Mutating a Minibinder Against a DUF3024 Domain-Containing Protein

The target is a bacterial DUF3024 domain-containing protein, represented by this sequence: MALSEFERKRVEKVMEAFMERRRPPAHVRDRLDFVWRLEGQSVSLYEVRPLMDDASRIVENPVFKATFVRKSGRWKLYWQRADLKWHGYDPHPELASLEDVLQVVEKDEYACFFG

The starting binder has 65 residues: MYNSGFTGMFKNPLKKGKKTKDIKLIKRALEDVEIRVEYLKEFGISKKALKKFIKLREEYKKLLQ

The two are predicted to dock like this:
């Protein structure tokens, strides 16, 4: 089930604030940028870069996915492993808020998100 | 560990430069790794990934010497 309009606006506020403080400087963005998406109940972040051998092609590499669980009001945190599947993030599989998710992702204690 | 295997299975595409002899691609990879290192340092994000990318940077520099 998709997020309500209020829930969506809250997600947009949190993610736009995150982007304001963490987006690479404008002069770097043609080589490293980030985009986020809200699809259903899931917020995801991707690293954006041109292909190394074909600068006309842009690739997006997953950083994290966080899925809102309506029953509990909490967020399940996932990361993509080498098998290209989403796996639960075992150190913090579920967090109370999207803000908490972002703090855990930024700390990245085990280099799962940015490594 | 998680980023090994087929080209389509690379978790971190910045490691692709280690699989080529093309000097232009290795130089491009080094530039992109430098950008990643600066980004992680500037924002204090992921100290562990920063260590990995500093190591990767040195590996690319060796390939170019």
């Amino acid at each position: 089930m998709a997020l309500s309009e209020f829930e969506r606006k809250r997600v947009e506020k949190v993610m736009e604030a995150f982007m304001e403080r963490r987006r690479p400087p404008a002069h770097v963005r043609d080589r490293l940028d980030f985009v986020w998406r809200l699809e259903g109940q899931s917020v995801s972040l991707y690293e954006v870069r041109p292909l190394m051998d074909d600068a006309s092609r842009i690739v997006e590499n997953p950083v994290f996915k966080a899925t809102f669980v309506r029953k509990s009001g909490r967020w399940k945190l996932y990361w993509q492993r080498a098998d290209l599947k989403w796996h639960g993030y075992d150190p913090h599989p579920e967090l109370a808020s999207l803000e908490d998710v972002l703090q855990v992702v930024e700390k990245d204690e085990y280099a799962c998100f940015f490594g | 560990m998680y980023n090994s295997g087929f080209t389509g299975m690379f978790k971190n595409p910045l490691k692709k430069g280690k699989k080529t002899k093309d000097i232009k691609l290795i130089k491009r990879a080094l530039e992109d790794v430098e950008i990643r290192v600066e980004y992680l340092k500037e924002f204090g994000i992921s100290k562990k990934a920063l260590k990995k990318f500093i190591k990767l940077r040195e590996e690319y520099k060796k390939l170019l010497q």

The site mixes charged and nonpolar surfaces. The second of the binder's three helices runs past target Met52, Arg49, Glu47, Arg31, Leu32 and Arg22, while the following loop and third helix meet the region around target Phe114. All structures and outcomes here are computed, and no binder has been made or tested. Each mutant is compared with the reference, the best design so far, which is initially the starting binder. Mutations are always in the binder.

The first mutant changes Gly8 to Ile and Phe53 to Tyr. Gly8 grazes target Leu84, and Phe53 rests on target Gly115. Taken together, the mutations appear neutral for predicted binding. Ile8 finds no lasting partner and Tyr53 keeps the same contact, so the added atoms seem to contribute little. Neither is kept.

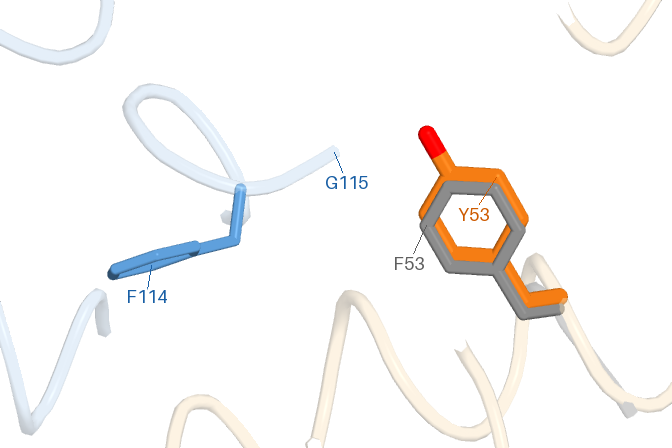
Phe53 to Tyr near target Phe114 and Gly115, with the old side chain gray, the new one orange and target residues blue. In every panel, a dashed line is a polar contact in that particular model; the description keeps to bonds found in a majority of the models.

The next mutant changes Tyr2 to Phe, where the backbone hydrogen-bonds to that of target Ala82. The mutation is predicted to be neutral for binding. Phe2 has no persistent contact, which suggests that this backbone bond is dispensable.

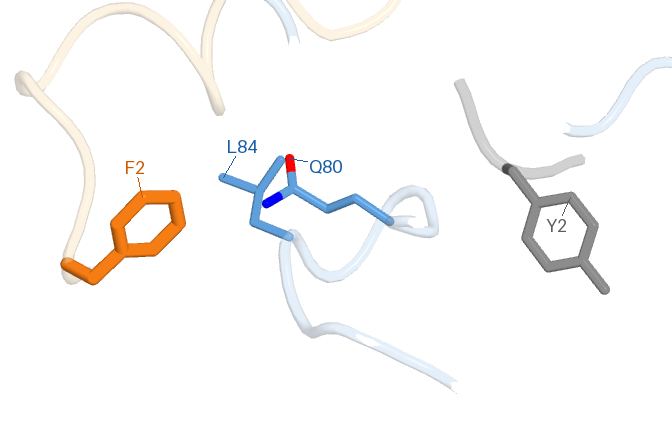
Tyr2 to Phe near target Gln80 and Leu84, with the old binder overlaid on the new pose.

Ala49 to Leu enlarges a third-helix side chain lying against target Phe114. Here, predicted binding deteriorates sharply. The binder cannot be placed on the target with confidence, so there are no new contacts to interpret. One possibility is that the branched leucine fits poorly where a methyl group sat.

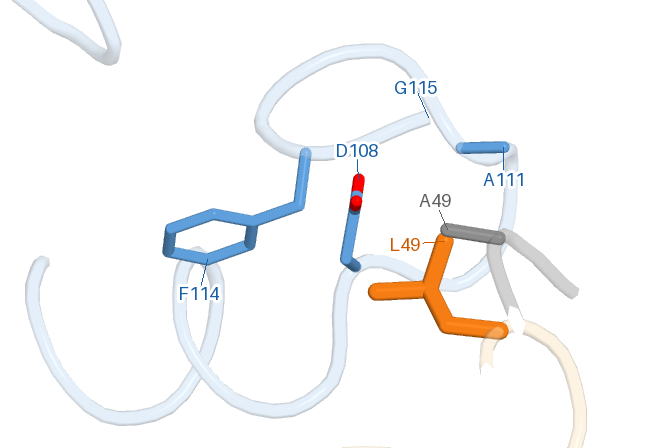
Ala49 to Leu near target Asp108, Ala111, Phe114 and Gly115.

Tyr2 to Phe is now paired with Met9 to Leu. Tyr2 has its backbone bond to target Ala82, and Met9 brushes target Ala82 and Leu84. The modelled complex appears about as stable as the reference. Phe2 settles against target Val59 while Leu9 makes no steady contact, a rearrangement with no evident benefit.

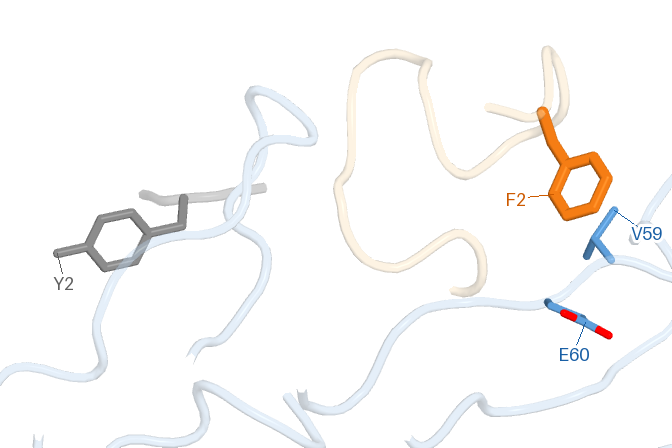
Tyr2 to Phe near target Val59 and Glu60, with the old binder overlaid on the new pose.

Gly17 to Leu alters a first-helix residue just within reach of target Met52. With this mutation, the binder's predicted hold tightens, and the mutant becomes the reference. Leu17 also makes only glancing contact with that methionine, so the contacts do not explain the gain. Leucine favors helices much more than glycine does and may steady the binder itself.

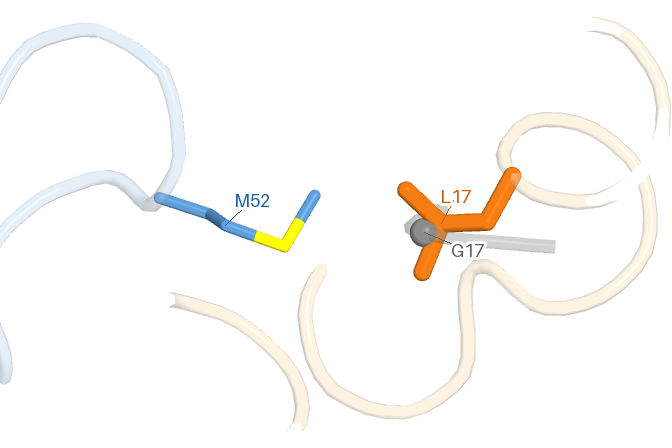
Gly17 to Leu beside target Met52, with the old binder overlaid on the new pose.

The next mutant combines Met9 to Ile with Asp32 to Asn. Met9 now has no regular partner, whereas Asp32, in the second helix, forms salt bridges with target Arg31 and Arg49. This binder is predicted to bind more weakly than the reference. The pose shifts, Ile9 meets target Asn61, and Asn32 only skims target Arg49 and Met52. Binder Glu31 also loses its bridge to target Arg31. Removing a negative charge between arginines is a plausible cause, though the mutations are not separated.

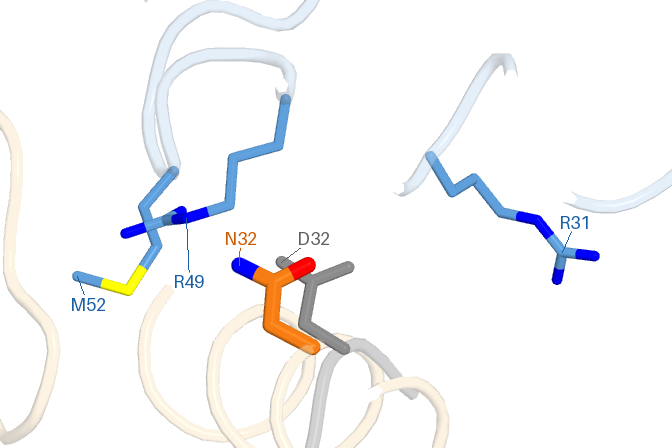
Asp32 to Asn near target Arg31, Arg49 and Met52.

Ile35 to Gln replaces a second-helix residue nestled against target Arg31 and Leu32. Taken on its own, it appears to disfavor predicted binding strongly. Gln35 still touches the arginine but leaves the leucine. A polar amide is probably a poor cover for this nonpolar patch.

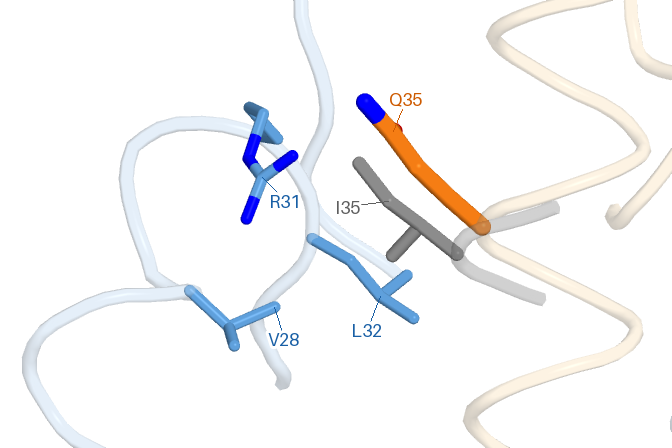
Ile35 to Gln near target Val28, Arg31 and Leu32.

Phe6 to Leu comes with Ser46 to Gln. Phe6, in the first helix, lightly touches target Pro62, Val63, Phe113 and Phe114. Ser46, in a loop, hydrogen-bonds to target Asp108 and the backbone of target Glu106. The pair is computed to be unfavorable for binding. The binder shifts, and Leu6 lies against target Glu47 and Phe114. Gln46 still reaches the Glu106 backbone but loses the bond to Asp108, so the short serine may suit this loop better, although either mutation could be responsible.

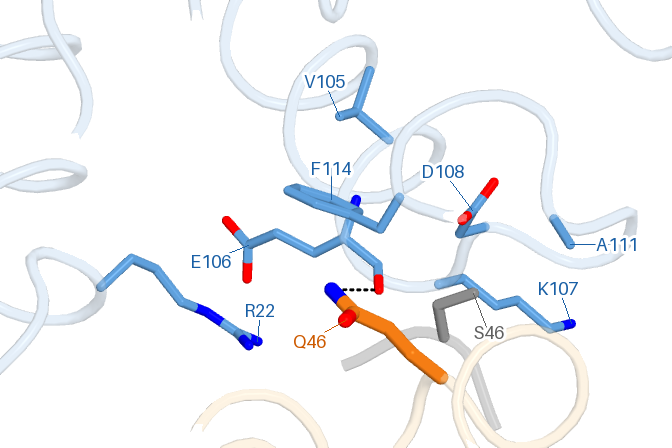
Ser46 to Gln near target Glu106, Asp108 and Phe114.

Another mutant changes Gly5 to Val and Arg36 to Lys. Gly5 has no steady contact, while Arg36, in the second helix, pairs with target Glu47 close to the like charge of target Arg49. Predicted binding holds steady. Val5 meets target Pro62 and bonds through its backbone to target Gln80. Lys36 preserves the salt bridge, suggesting that either positive side chain can serve.

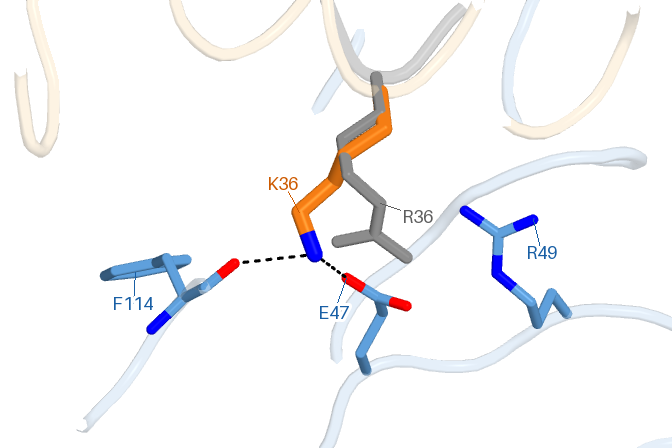
Arg36 to Lys near target Glu47, Arg49 and Phe114.

Tyr2 to Phe and Lys11 to Tyr alter residues with no lasting target contact in the current reference. Carrying both, the modelled complex appears about as stable as before. Phe2 grazes target Cys112, and Tyr11 lies against target Glu47 and Arg49, hydrogen-bonding to them. Such bonds may only repay the cost of displacing water from charged groups.

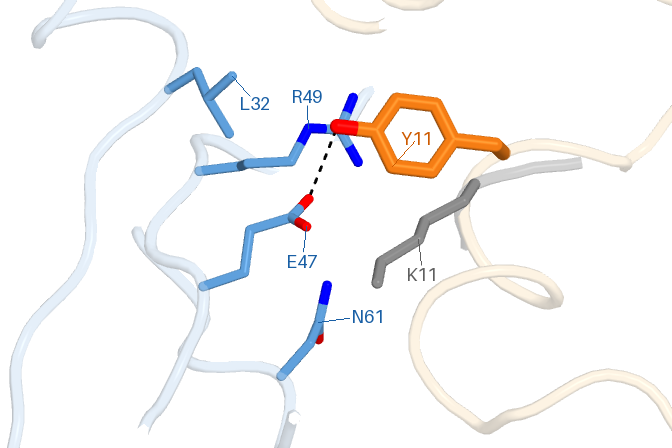
Lys11 to Tyr near target Leu32, Glu47, Arg49 and Asn61.

Next come Pro13 to Glu and Phe43 to His. Pro13, in the first helix, brushes target Met52, and Phe43, at the end of the second, leans on target Arg22. The predicted hold tightens, and both mutations join Leu17 in the reference. Glu13 forms a salt bridge with target Arg49 and rests on Met52. His43 stays against Arg22 and adds hydrogen bonds to it and to the backbone of target Arg21. Both appear to suit an arginine-rich surface, and their shares of the gain are unknown.

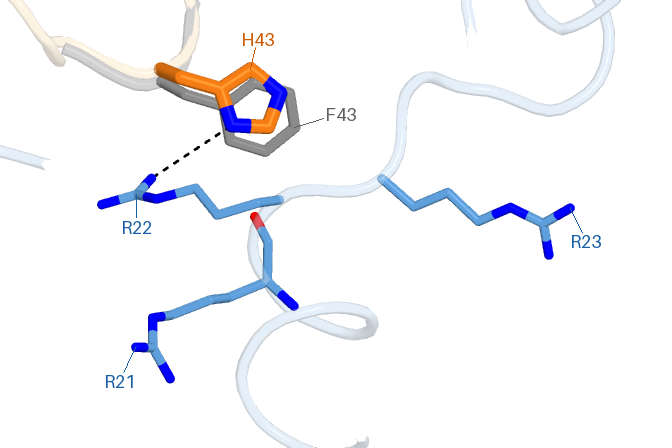
Phe43 to His near target Arg21, Arg22 and Arg23.

Asp32 to Ser and Arg36 to Gln replace the aspartate that bridges target Arg31 and Arg49 and the arginine paired with target Glu47. This binder is expected to bind more weakly than the reference. Ser32 hydrogen-bonds through its backbone to target Arg49, Gln36 bonds to target Glu47 and Arg49, and binder Glu13 loses its salt bridge. Neutral hydrogen bonds seem an incomplete substitute for this network of charges.

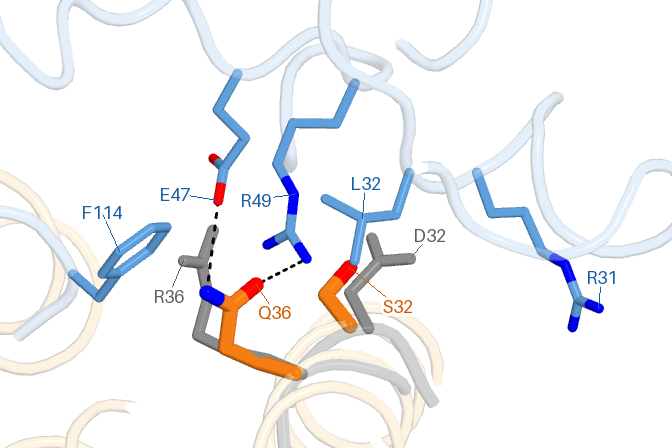
Asp32 to Ser and Arg36 to Gln near target Arg31, Glu47 and Arg49.

In the first helix, Phe6 to Lys accompanies Phe10 to Leu. Phe6 now contacts target Glu47, Asn61, Val63, Phe113 and Phe114, and Phe10 lies on target Arg49. Together they appear to favor predicted binding, and both enter the reference. Lys6 forms a salt bridge with target Glu47 and runs along Phe114 and Gly115, while Leu10 just reaches Gly115. Binder Lys16 gains a bridge to target Asp53. Replacing the bulky rings may let the helix settle better, but neither mutation can be credited alone.

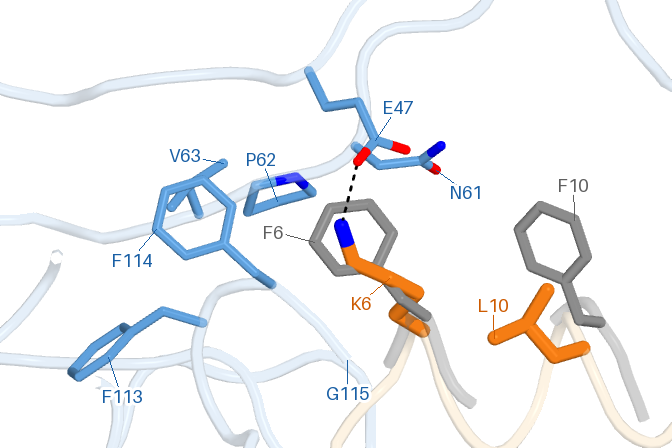
Phe6 to Lys and Phe10 to Leu near target Glu47, Phe114 and Gly115.

The following mutant changes Tyr2 to Val and Ala49 to Glu. Tyr2 now sits among target Trp79, Pro91, Tyr110 and Cys112, and Ala49 against target Phe114. The pair is predicted to be neutral for binding. Val2 retains only a light touch on Tyr110, and Glu49 lies against target Ala111. Position 49 can thus accept a longer side chain, perhaps if it can turn away from Phe114.

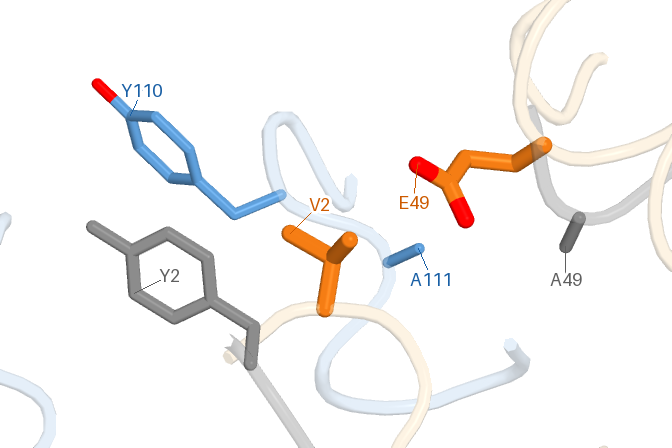
Tyr2 to Val and Ala49 to Glu near target Tyr110 and Ala111, with the old binder overlaid on the new pose.

Asn3 to Ile is combined with Glu13 to Leu. Asn3 makes a backbone bond with target Ala82, and Glu13 engages target Arg49 and Met52. Predicted binding deteriorates. Ile3 keeps the backbone bond and Leu13 stays on Met52, but the bridge to Arg49 is gone, as is that between binder Lys6 and target Glu47. The lost charge at position 13 is a likely, though unisolated, cause.

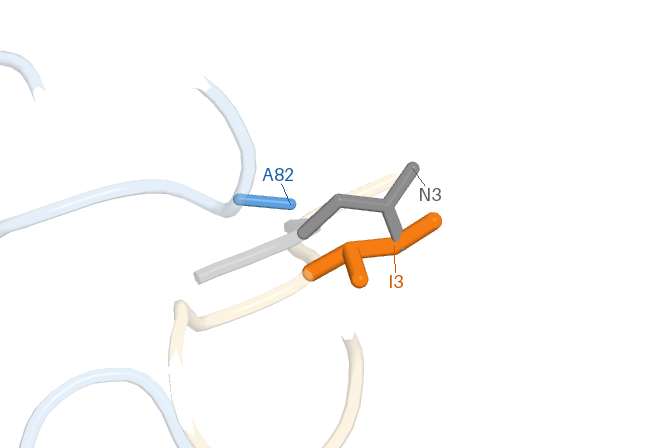
Asn3 to Ile beside target Ala82.

Asp32 to Tyr and Ala49 to Asn replace residues that respectively pair with target Arg31 and rest on target Phe114. The modelled complex appears less stable than the reference. Tyr32 hydrogen-bonds to target Glu47 and lies along Arg49, while Asn49 meets target Ala111. The result again fits a preference for aspartate at position 32, although Asn49 may contribute.

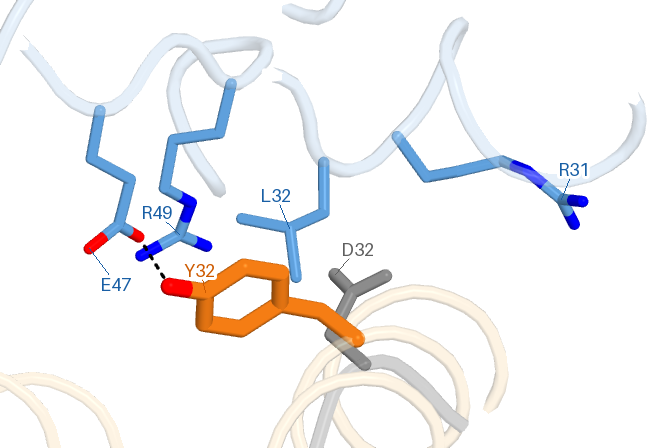
Asp32 to Tyr near target Arg31, Leu32, Glu47 and Arg49.

Ser4 to Gly removes a loop side chain next to target Trp79. The predicted hold is essentially unchanged. Gly4 makes only faint contacts, including with target Trp79 and Ala82. Binder Lys6 trades its salt bridge for hydrogen bonds to the target backbone, which may compensate.

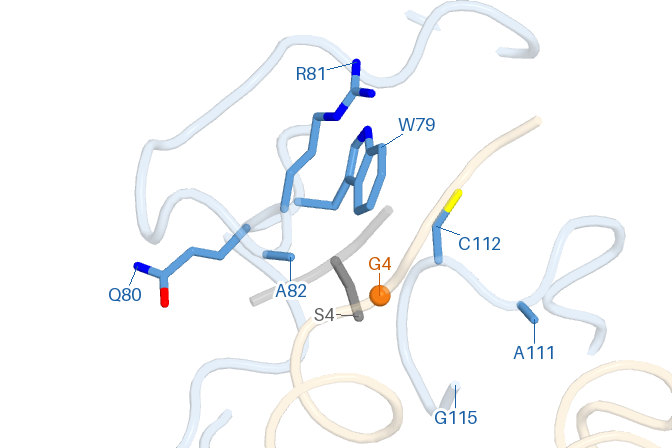
Ser4 to Gly near target Trp79, Ala82 and Cys112.

Lys6 to Met is paired with Lys48 to Ala. Lys6 bridges to target Glu47, and Lys48, in the third helix, lies across target Tyr110 and Ala111. This binder is predicted to bind about as strongly as the reference. Met6 rests on target Glu47 and Gly115, and Ala48 still touches Ala111. A flexible chain may therefore matter more than charge at position 6.

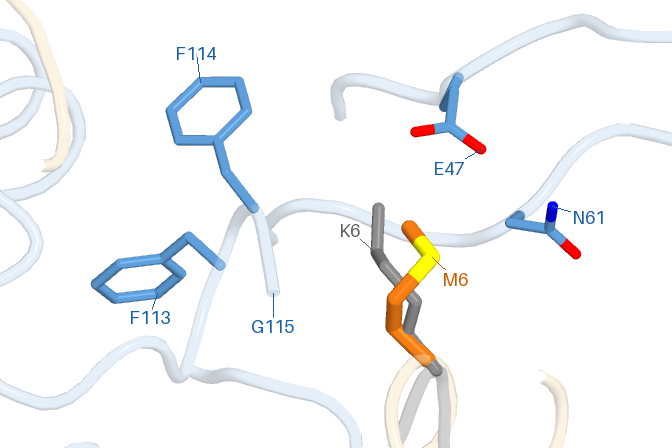
Lys6 to Met near target Glu47, Phe114 and Gly115.

Asp32 to Glu and Ile35 to Leu change the shapes of the acid paired with target Arg31 and the nonpolar residue covering target Arg31 and Leu32. Together they appear to disfavor predicted binding. Glu32 pairs with target Arg49 instead, Leu35 keeps the same neighbors, and binder Gly5 loses its backbone bonds to target Gln80 and Arg81. Geometry seems to matter as well as chemical class at one or both positions.

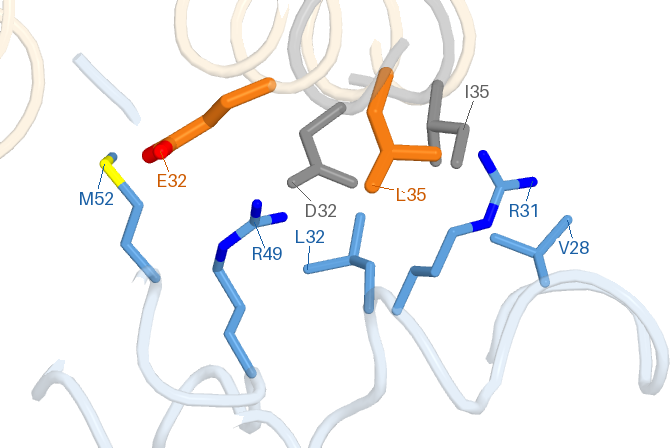
Asp32 to Glu and Ile35 to Leu near target Arg31, Leu32 and Arg49.

The best design carries Phe6 to Lys, Phe10 to Leu, Pro13 to Glu, Gly17 to Leu and Phe43 to His. Its interface is modelled with confidence, and it is predicted to bind far better than the starting binder. Its sequence is: MYNSGKTGMLKNELKKLKKTKDIKLIKRALEDVEIRVEYLKEHGISKKALKKFIKLREEYKKLLQ

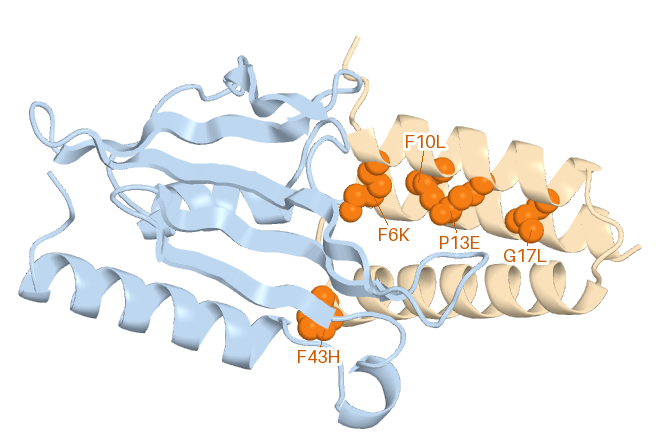
The final complex, with the target pale blue, the binder pale orange and side chains that differ from the start as orange spheres.

For this target, the predictions favor a second helix that covers nonpolar surface while matching the surrounding charges. Binder Ile35, against target Arg31 and Leu32, has the clearest support. Paired mutations point to aspartate at binder position 32 for target Arg31, a positive residue at 36 for target Glu47, and a hydrogen-bonding histidine at 43 for target Arg22. In the first helix, the predictions favor glutamate at 13 for target Arg49, leucine at 17, and nonaromatic side chains at 6 and 10. A short serine at binder position 46 appears to suit target Asp108.

The predictions argue most strongly against glutamine at binder position 35 and leucine at 49, and every mutant that replaces Asp32 fares worse, always alongside another mutation. The substitutions tried at binder positions 2, 4 and 5 make little predicted difference, even when they add contacts.